# An antibody interface with universal stress protein UspA

The target was universal stress protein UspA from Rhodospirillales: MYKDILLAIDIDDKSSWTASAPIAIELAEKFGATLHVMVVIPTFGSSLVANFFPKGYEKKTMEEAAARLHTWTKANIPSGIKKQHIVGHGRVYEEILRGAKETDCDLIILCDRRTDADMLGHNADKVAHQAKQSVLIVRH

The starting antibody Fv, its heavy (H:) and light (L:) chains each numbered sequentially, was: VH: QVQLVQSGAEVKKPGSSVKVSCKASGGTAPYITYHWVRQAPGQGLEWIGRISVYNGRINYNQKFKGRATITADKSTSTAYMELSSLRSEDTAVYYCARSEYKDIKVSEYWGQGTLVTVSS VL: QIQLTQSPSSLSASVGDRVTITCSASSSLNFLYWYQQKPGKAPKAWIYYTTILASGVPSRFSGSGSGTDYTLTISSLQPEDFATYYCQQTDSPPVTFGGGTKVEIK

Co-folded model of the target and the binder:
């Protein structure tokens, strides 16, 4: 029985959550689970790109993402569901694995989508392969 | 920014129990986990178990299951580890460690250690 | 359970030397952690998630590795780096530590 469910989404891409969020909500309601909603601000895979950002950029970007996530959950997650907000910054699949581990989640929910900017789709395969938790990949 | 203060050193006889406390001051995070780790004199680190405060889940190293009891009191920000049926090889410094997770940032704080000596 | 084997168990090096400590896991890990412990003191978190330095850790330290093989490197050893270093995994219960590497100054 799932008690801590991690839902990974990309707020800027509705296809990443329009199918998966309703499923996560239903499971959270049925099991009385806490829903841990996670967004990941991706970093580029090289230190060269990371060095182009001004000092303090990460903190401001994280705060803005957190504010956007709180707005999103208020609009999309019923108030009766216990919820927590997680903002990650890094390689998407690694941050999802880290978040699930640090929050002691027993289920990870994410979407397999077909966009060219497939931040969650490619990462869904990696998460499913490497996660120690159960993974539910929602297809749309 | 978070400080952990453990209870004082104890001398115990074989067969008895010891309960070590670990009080946290400062810090508030949505995800808090306490770990208990011991170190026998001149030896390495050995994990006893953990408690995840936000969901109440407890995991023990199988070596200590049945002898170790880990609890936490949210209202006092205090974690406890009790080890029963003590024997001389349980002589060690017992550490608590508190992990806080918020927005991918992990902060880990360690108590000063509690020496438990088991001798007749 | 996952066994972690550190090498070497001890080493002596001069100030300014490059020091490399290895940690080998009995099965593949997602993440590896490093701790520094000075005599009479509690361990301190040193490197999280294989490569991320804990707050206050000097930039002469670095972590690397993947799969089963991981490394902690000190690019130019300083007198305050004299300590025992432990690796740790938390991927698979029980949490396990390596046997430690004692770094001594020659």
């Amino acid at each position: 029985m799932y008690k801590d469910i991690l839902l990974a989404i990309d707020i800027d891409d509705k296809s990443s959550w329009t199918a998966s969020a309703p499923i996560a909500i239903e499971l959270a309601e049925k099991f009385g689970a806490t829903l841990h909603v996670m967004v990941v601000i991706p970093t580029f895979g090289s230190s060269l790109v990371a060095n182009f950002f001004p000092k303090g950029y990460e903190k401001k970007t994280m705060e803005e993402a957190a504010a956007r996530l709180h707005t999103w959950t208020k609009a999309n997650i019923p108030s009766g569901i216990k919820k927590q907000h997680i903002v990650g910054h890094g390689r998407v699949y690694e941050e999802i694995l880290r978040g699930a581990k640090e929050t002691d989640c027993d289920l990870i929910i994410l979407c397999d989508r077909r966009t060219d900017a497939d931040m969650l789709g490619h990462n869904a395969d990696k998460v499913a392969h490497q996660a120690k938790q159960s993974v539910l990949i929602v297809r749309h | 920014q978070v400080q952990l203060v453990q209870s004082g050193a104890e001398v115990k006889k074989p067969g008895s129990s010891v309960k070590v406390s670990c009080k946290a001051s400062g810090g508030t995070a949505p995800y808090i986990t306490y770990h208990w780790v011991r170190q026998a004199p001149g030896q390495g680190l050995e994990w006893i178990g953990r408690i995840s405060v936000y969901n109440g889940r407890i995991n023990y190293n199988q070596k200590f299951k049945g002898r170790a009891t880990i609890t936490a009191d949210k209202s006092t920000s205090t974690a406890y580890m009790e080890l029963s049926s003590l024997r001389s090889e349980d002589t060690a410094v017992y550490y608590c460690a508190r992990s806080e997770y918020k927005d991918i940032k992990v902060s880990e704080y360690w108590g000063q250690g509690t020496l438990v000596t088991v001798s007749s | 359970q996952i066994q972690l084997t550190q090498s070497p168990s001890s080493l002596s090096a001069s100030v300014g030397d490059r020091v490399t400590i290895t940690c080998s896991a009995s099965s593949s890990l997602n993440f590896l952690y490093w701790y520094q412990q000075k005599p009479g003191k509690a361990p301190k978190a040193w490197i999280y998630y294989t490569t991320i330095l804990a707050s206050g850790v000097p930039s002469r330290f670095s972590g690397s590795g993947s799969g089963t093989d991981y490394t902690l490197t000190i690019s130019s050893l300083q007198p305050e780096d004299f300590a025992t270093y432990y690796c740790q995994q938390t991927d698979s219960p029980p949490v396990t530590f390596g046997g430690g590497t004692k770094v001594e100054i020659k």

All structures and binding outcomes described here were predicted by computation, and none was measured in an experiment.

## CDR-H1 and the light-chain contacts

The first candidate, H:Y31L, was expected to be a much weaker binder than its parent, meaning the best design so far. H:Tyr31 had hydrogen-bonded to His36 and packed against His36, Gln84 and Thr103 (residues without a prefix belong to the target). With leucine, no reliable bound structure emerged. Leucine is hydrophobic but has neither a flat ring nor a hydroxyl, so it probably suited this partly polar patch poorly.

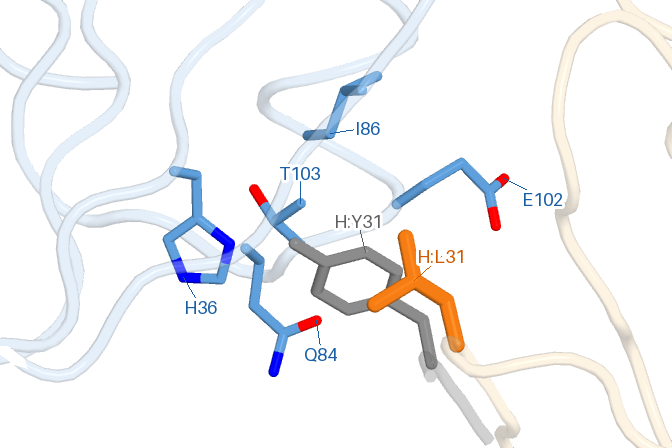
H:Y31L is shown near His36, Gln84 and Thr103, with the old side chain gray, the new one orange and target residues blue. Throughout, dashed lines are the polar contacts of just the one model drawn; the description keeps to bonds found in a majority of the models.

With L:N30V + L:F31H, predicted affinity fell sharply. L:Asn30 had hydrogen-bonded to the backbone of Gln130, and L:Phe31 had rested against Arg98. A valine side chain cannot form that bond, and histidine offers a smaller, more polar ring. The variant could not be placed with confidence, and either edit may have been responsible.

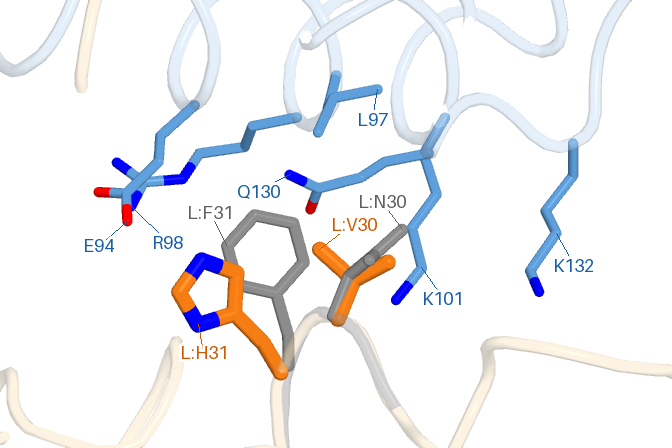
L:N30V + L:F31H is overlaid on the parent's pose near Arg98 and Gln130.

H:Y31K + H:R50Y + L:T90A came out far behind in the prediction. It removed the H:Tyr31 ring, the charge that paired H:Arg50 with Asp104, and the hydroxyl that linked L:Thr90 to Lys101. No dependable complex was modelled, and the three costs could not be separated.

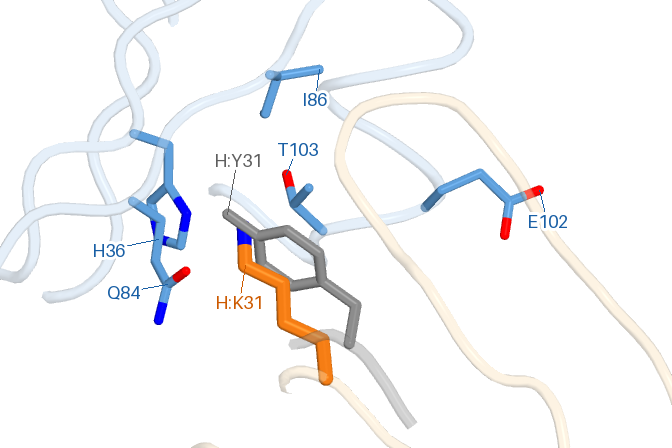
H:Y31K is superimposed on the parent's pose beside His36, Gln84 and Thr103.

For H:Y31F + L:N30P, the predicted effect was strongly negative, and the binding geometry became uncertain. Phenylalanine kept the ring but lacked a hydroxyl to offer His36. Proline removed the amide that had reached Gln130 and may also have constrained its loop, so this candidate did not isolate the value of the hydroxyl.

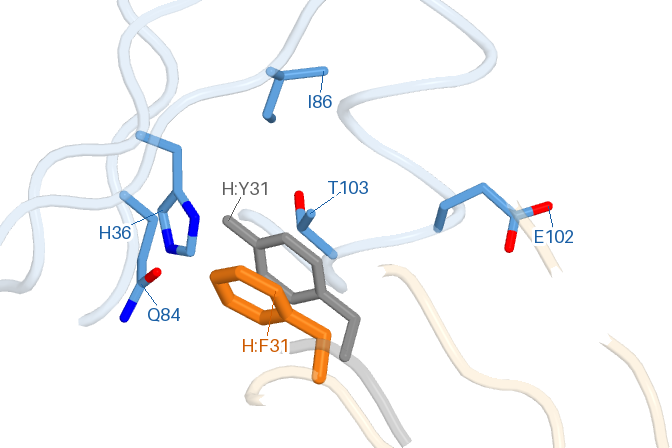
H:Y31F is shown with His36, Gln84 and Thr103.

## CDR-H2 and the aspartate patch

H:Y54H raised predicted affinity and became the new parent. H:Tyr54 had hydrogen-bonded to the backbone of Glu102, Thr103 and Asp104 and packed against the last two. Histidine kept only the bond and packing at Thr103, while nearby H:Ser52 gained packing against Asp104. The smaller ring may have let the loop settle more comfortably, although the contacts alone did not explain the gain.

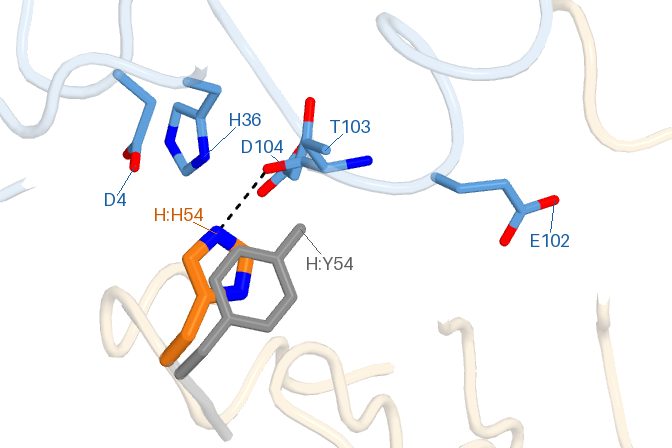
H:Y54H is shown beside Glu102, Thr103 and Asp104.

The prediction put H:Y31H + H:N55L far behind this parent, with no trustworthy placement on the target. H:Asn55 had hydrogen-bonded to Asp4 and Asp104, carboxylates that a leucine side chain cannot satisfy. Histidine also shortened the side chain facing His36. Either change could have contributed.

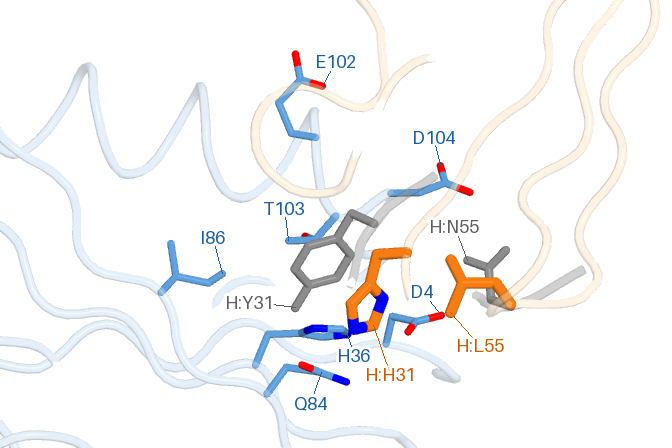
H:Y31H + H:N55L is laid over the parent's pose near Asp4, His36 and Asp104.

Predicted affinity dropped steeply with H:P30N + H:R57K + L:D91Y. In the parent, H:Pro30 had only grazed Gln84, L:Asp91 had lain against Lys132, and H:Arg57 had formed salt bridges with Asp4, Asp104 and Asp106. Lysine retains the charge but lacks arginine's broad guanidinium group, which can engage several partners at once. That was a plausible cost, but with three edits and no reliable complex it remained an inference.

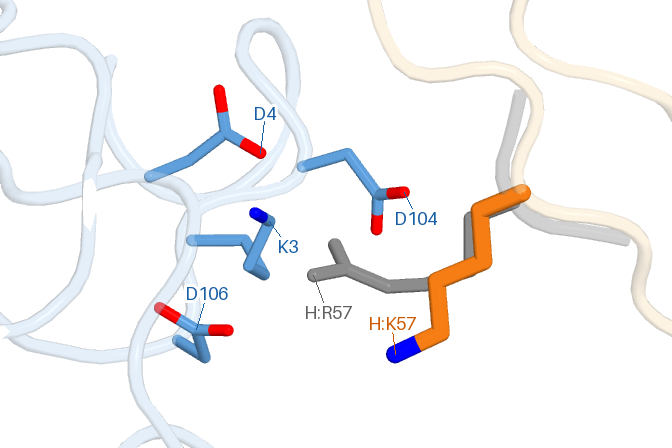
H:R57K is overlaid on the parent's pose among Asp4, Asp104 and Asp106.

H:N55K + H:R57E was expected to bind much more weakly, and its position on the target was unresolved. Glutamate put a negative charge where arginine had bridged the aspartates, making repulsion a likely cause. The lysine replacing the hydrogen-bonding H:Asn55 did not rescue the design, despite its positive charge.

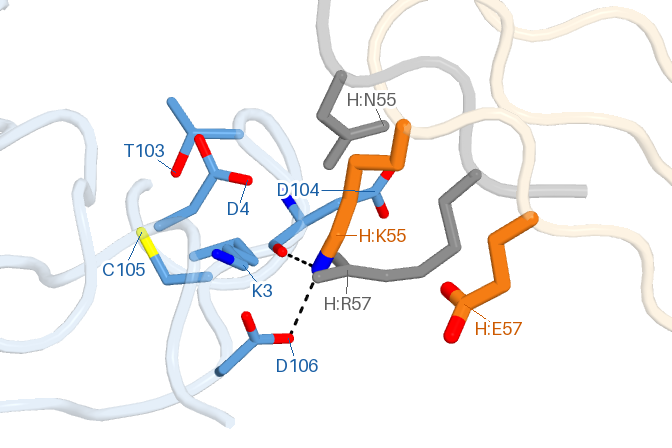
H:N55K + H:R57E is shown with Asp4, Asp104 and Asp106.

H:S52G left predicted affinity about level and was not kept. Glycine gave up the serine's hydrogen bond and packing with Asp104. H:Arg57 also lost its packing and backbone bond there but retained its salt bridges, which may have been enough to hold the loop.

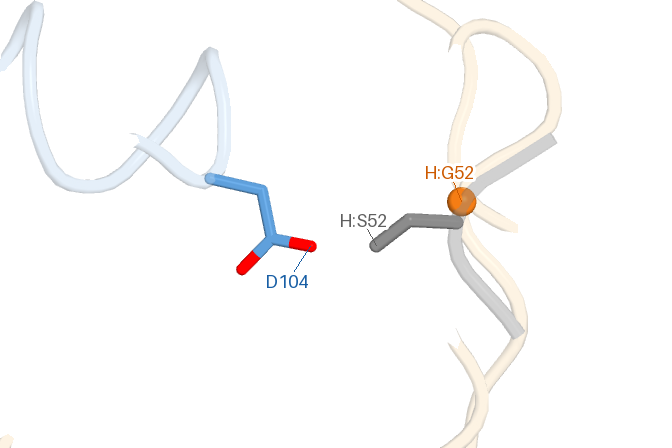
H:S52G is shown next to Asp104.

## CDR-H3, the light chain and the helix around Glu102

H:Y101K had a large negative predicted effect. H:Tyr101 had packed across Ile86, Gly99, Glu102 and Thr103, whereas lysine reached only Glu102, forming a salt bridge. Elsewhere, H:Asp103 lost its contacts with Val87 and H:Ser52 its packing on Asp104, while H:Ile104 met Val87 and L:Asp91 paired with Lys101. The new ion pairs apparently could not replace a broad aromatic surface.

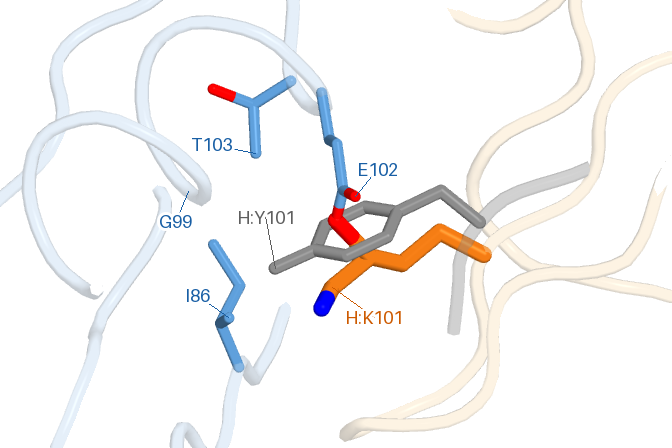
H:Y101K is shown against Ile86, Gly99, Glu102 and Thr103.

The combination H:Y101K + L:F31Y + L:Y49R finished far behind in the prediction and gave no convincing complex. L:Phe31 had packed against Leu97 and Arg98, and L:Tyr49 had touched Arg98 and hydrogen-bonded to Glu102. An arginine near Arg98 might have added repulsion, but H:Y101K had already been costly alone.

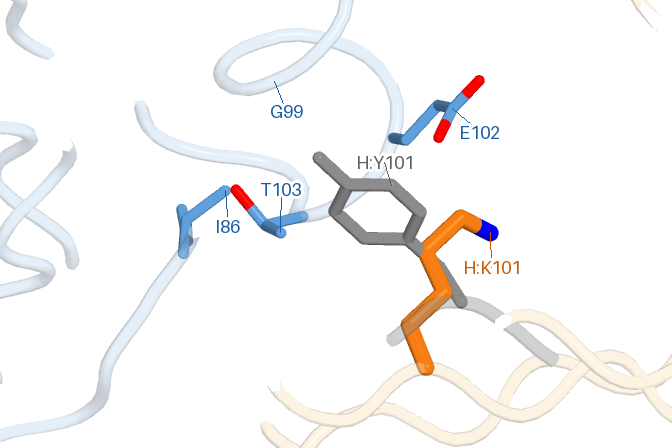
The H:Y101K edit of this combination is shown with Ile86, Gly99, Glu102 and Thr103.

For H:S99T + L:S92D, the predicted effect was roughly neutral, and the parent stayed. H:Ser99 had only brushed Glu102, L:Ser92 had no lasting contact, and neither replacement engaged the target steadily. L:Phe31 lost its packing on Leu97 and L:Tyr49 its packing on Glu102, with little apparent cost.

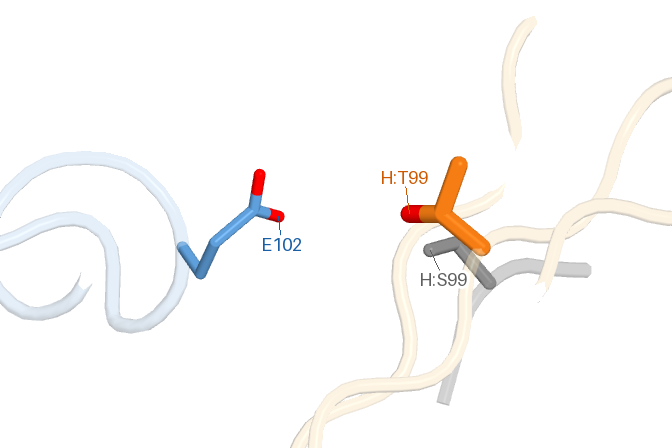
H:S99T is shown near Glu102.

H:I104G + L:T90D came out ahead in the prediction, and both edits were carried forward. H:Ile104 had packed against Met62, Gly88 and His89. Glycine instead formed a backbone-to-backbone hydrogen bond with Val87, while H:Asp103 lost its own contacts there. L:Asp90 replaced threonine's hydrogen bond to Lys101 with packing and a salt bridge. Glycine's flexibility, the charge pairing or both could have supplied the gain.

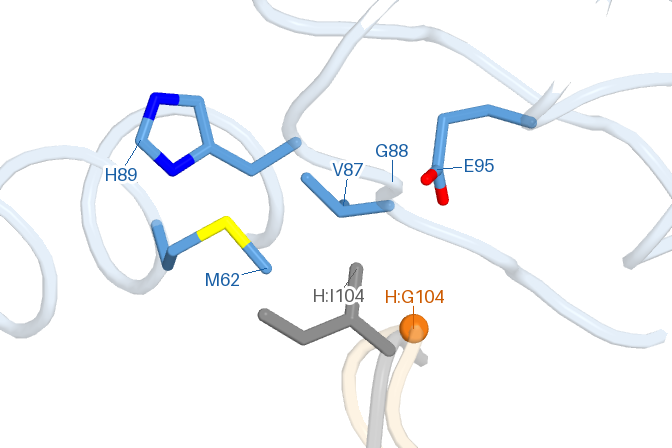
H:I104G is shown with Met62, Val87, Gly88 and His89.

With H:P30I + H:S99R + L:I52E, predicted affinity rose, and this candidate became the parent. Each edit turned a glancing contact into a definite one. H:Ile30 packed against Gln84, H:Arg99 packed and formed a salt bridge with Glu102, and L:Glu52 paired with Arg98. L:Tyr33 also gained a hydrogen bond to Lys101. Longer reach and complementary charge probably helped, though no edit was tested alone.

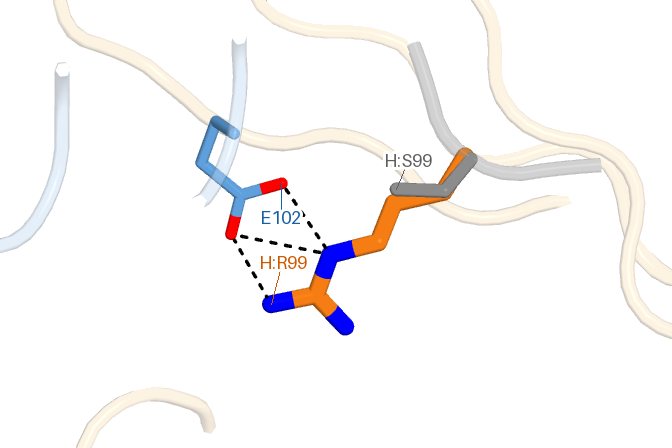
H:S99R is shown beside Glu102.

## The loops facing Gln84, Asp104 and Arg98

H:Y31D + H:N55G + H:D103G was expected to be a weaker binder and was set aside. H:Asp31 touched only Thr103, giving up the tyrosine's contacts with His36, Gln84 and Ile86. H:Gly55 lost the bonds to Asp4 and Asp104, while H:Gly103, like the aspartate before it, only skimmed Met62 and Val87. H:His54 also let go of Thr103, and L:Phe31 gained packing on Glu94. Unlike earlier candidates lacking H:Tyr31, this one retained a defined complex, perhaps because the rest of the interface now offered more support.

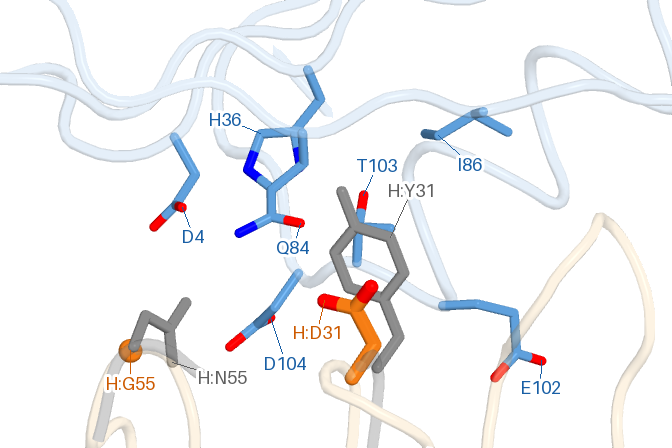
H:Y31D + H:N55G is shown with Asp4, His36, Thr103 and Asp104.

H:I30Q + H:S52R + L:Y49E ran about even with the parent in the prediction and was not adopted. H:Gln30 traded packing on Gln84 for hydrogen bonds to that residue and the His85 backbone. H:Arg52 replaced serine's hydrogen bond to Asp104 with a salt bridge and reached the Lys101 backbone. L:Glu49 paired with Arg98, but L:Glu52 lost that same partner. L:Glu49 also sat near the like charge of Glu102, formerly the tyrosine's hydrogen-bond partner, and H:Arg99 came close to Lys101. Gains and penalties seem to have cancelled.

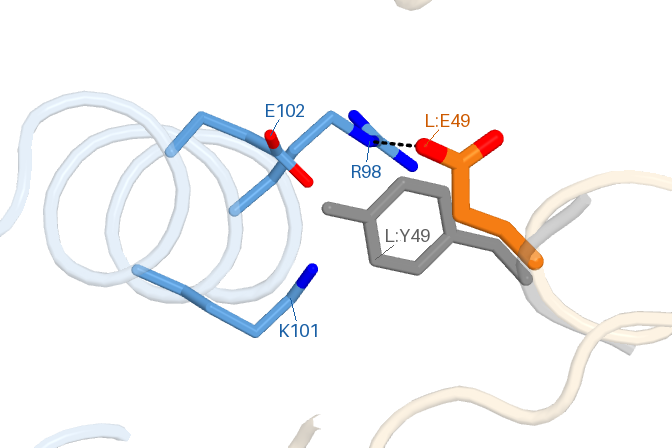
L:Y49E is shown among Arg98, Lys101 and Glu102.

## The whole interface

The best design combined H:P30I + H:Y54H + H:S99R + H:I104G + L:I52E + L:T90D. It had a confidently modelled interface and was expected to be a much stronger binder than the start.

Its sequence was: VH: QVQLVQSGAEVKKPGSSVKVSCKASGGTAIYITYHWVRQAPGQGLEWIGRISVHNGRINYNQKFKGRATITADKSTSTAYMELSSLRSEDTAVYYCARREYKDGKVSEYWGQGTLVTVSS VL: QIQLTQSPSSLSASVGDRVTITCSASSSLNFLYWYQQKPGKAPKAWIYYTTELASGVPSRFSGSGSGTDYTLTISSLQPEDFATYYCQQDDSPPVTFGGGTKVEIK

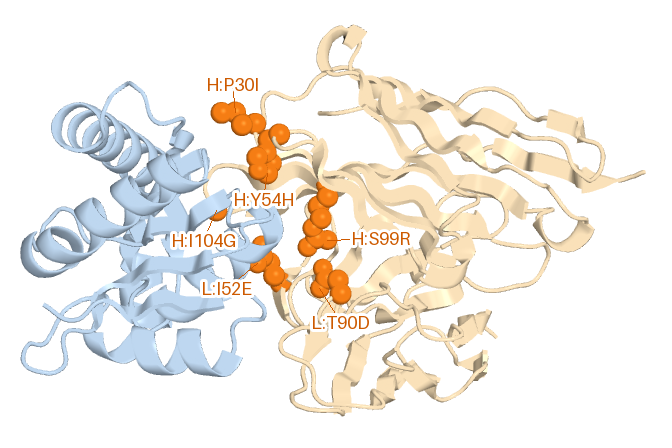
The final complex is shown with the target pale blue, the binder pale orange and side chains that differ from the start as orange spheres.

The predictions favored two aromatic anchors, each supported by a single-edit comparison: H:Tyr31 against His36 and Gln84, and H:Tyr101 across Ile86 and the helix. At the aspartate patch they favored histidine over tyrosine at H:54, with the amide of H:Asn55 and the guanidinium of H:Arg57 retained. Along the helix, the preferred design matched each charge with its opposite: L:Glu52 with Arg98, L:Asp90 with Lys101 and H:Arg99 with Glu102. It also placed H:Ile30 against Gln84 and the backbone of H:Gly104 beside Val87. Except for the two tyrosines and H:His54, these preferences rested on combined edits.

The predictions disfavored exchanging the anchors for non-aromatic side chains, as well as combinations that put acidic or nonpolar residues against the aspartate patch or removed the amide of L:Asn30. H:Ser52 was more tolerant of change. Extra salt bridges brought no predicted benefit when they came with lost aromatic packing, a displaced partner or like charges close together.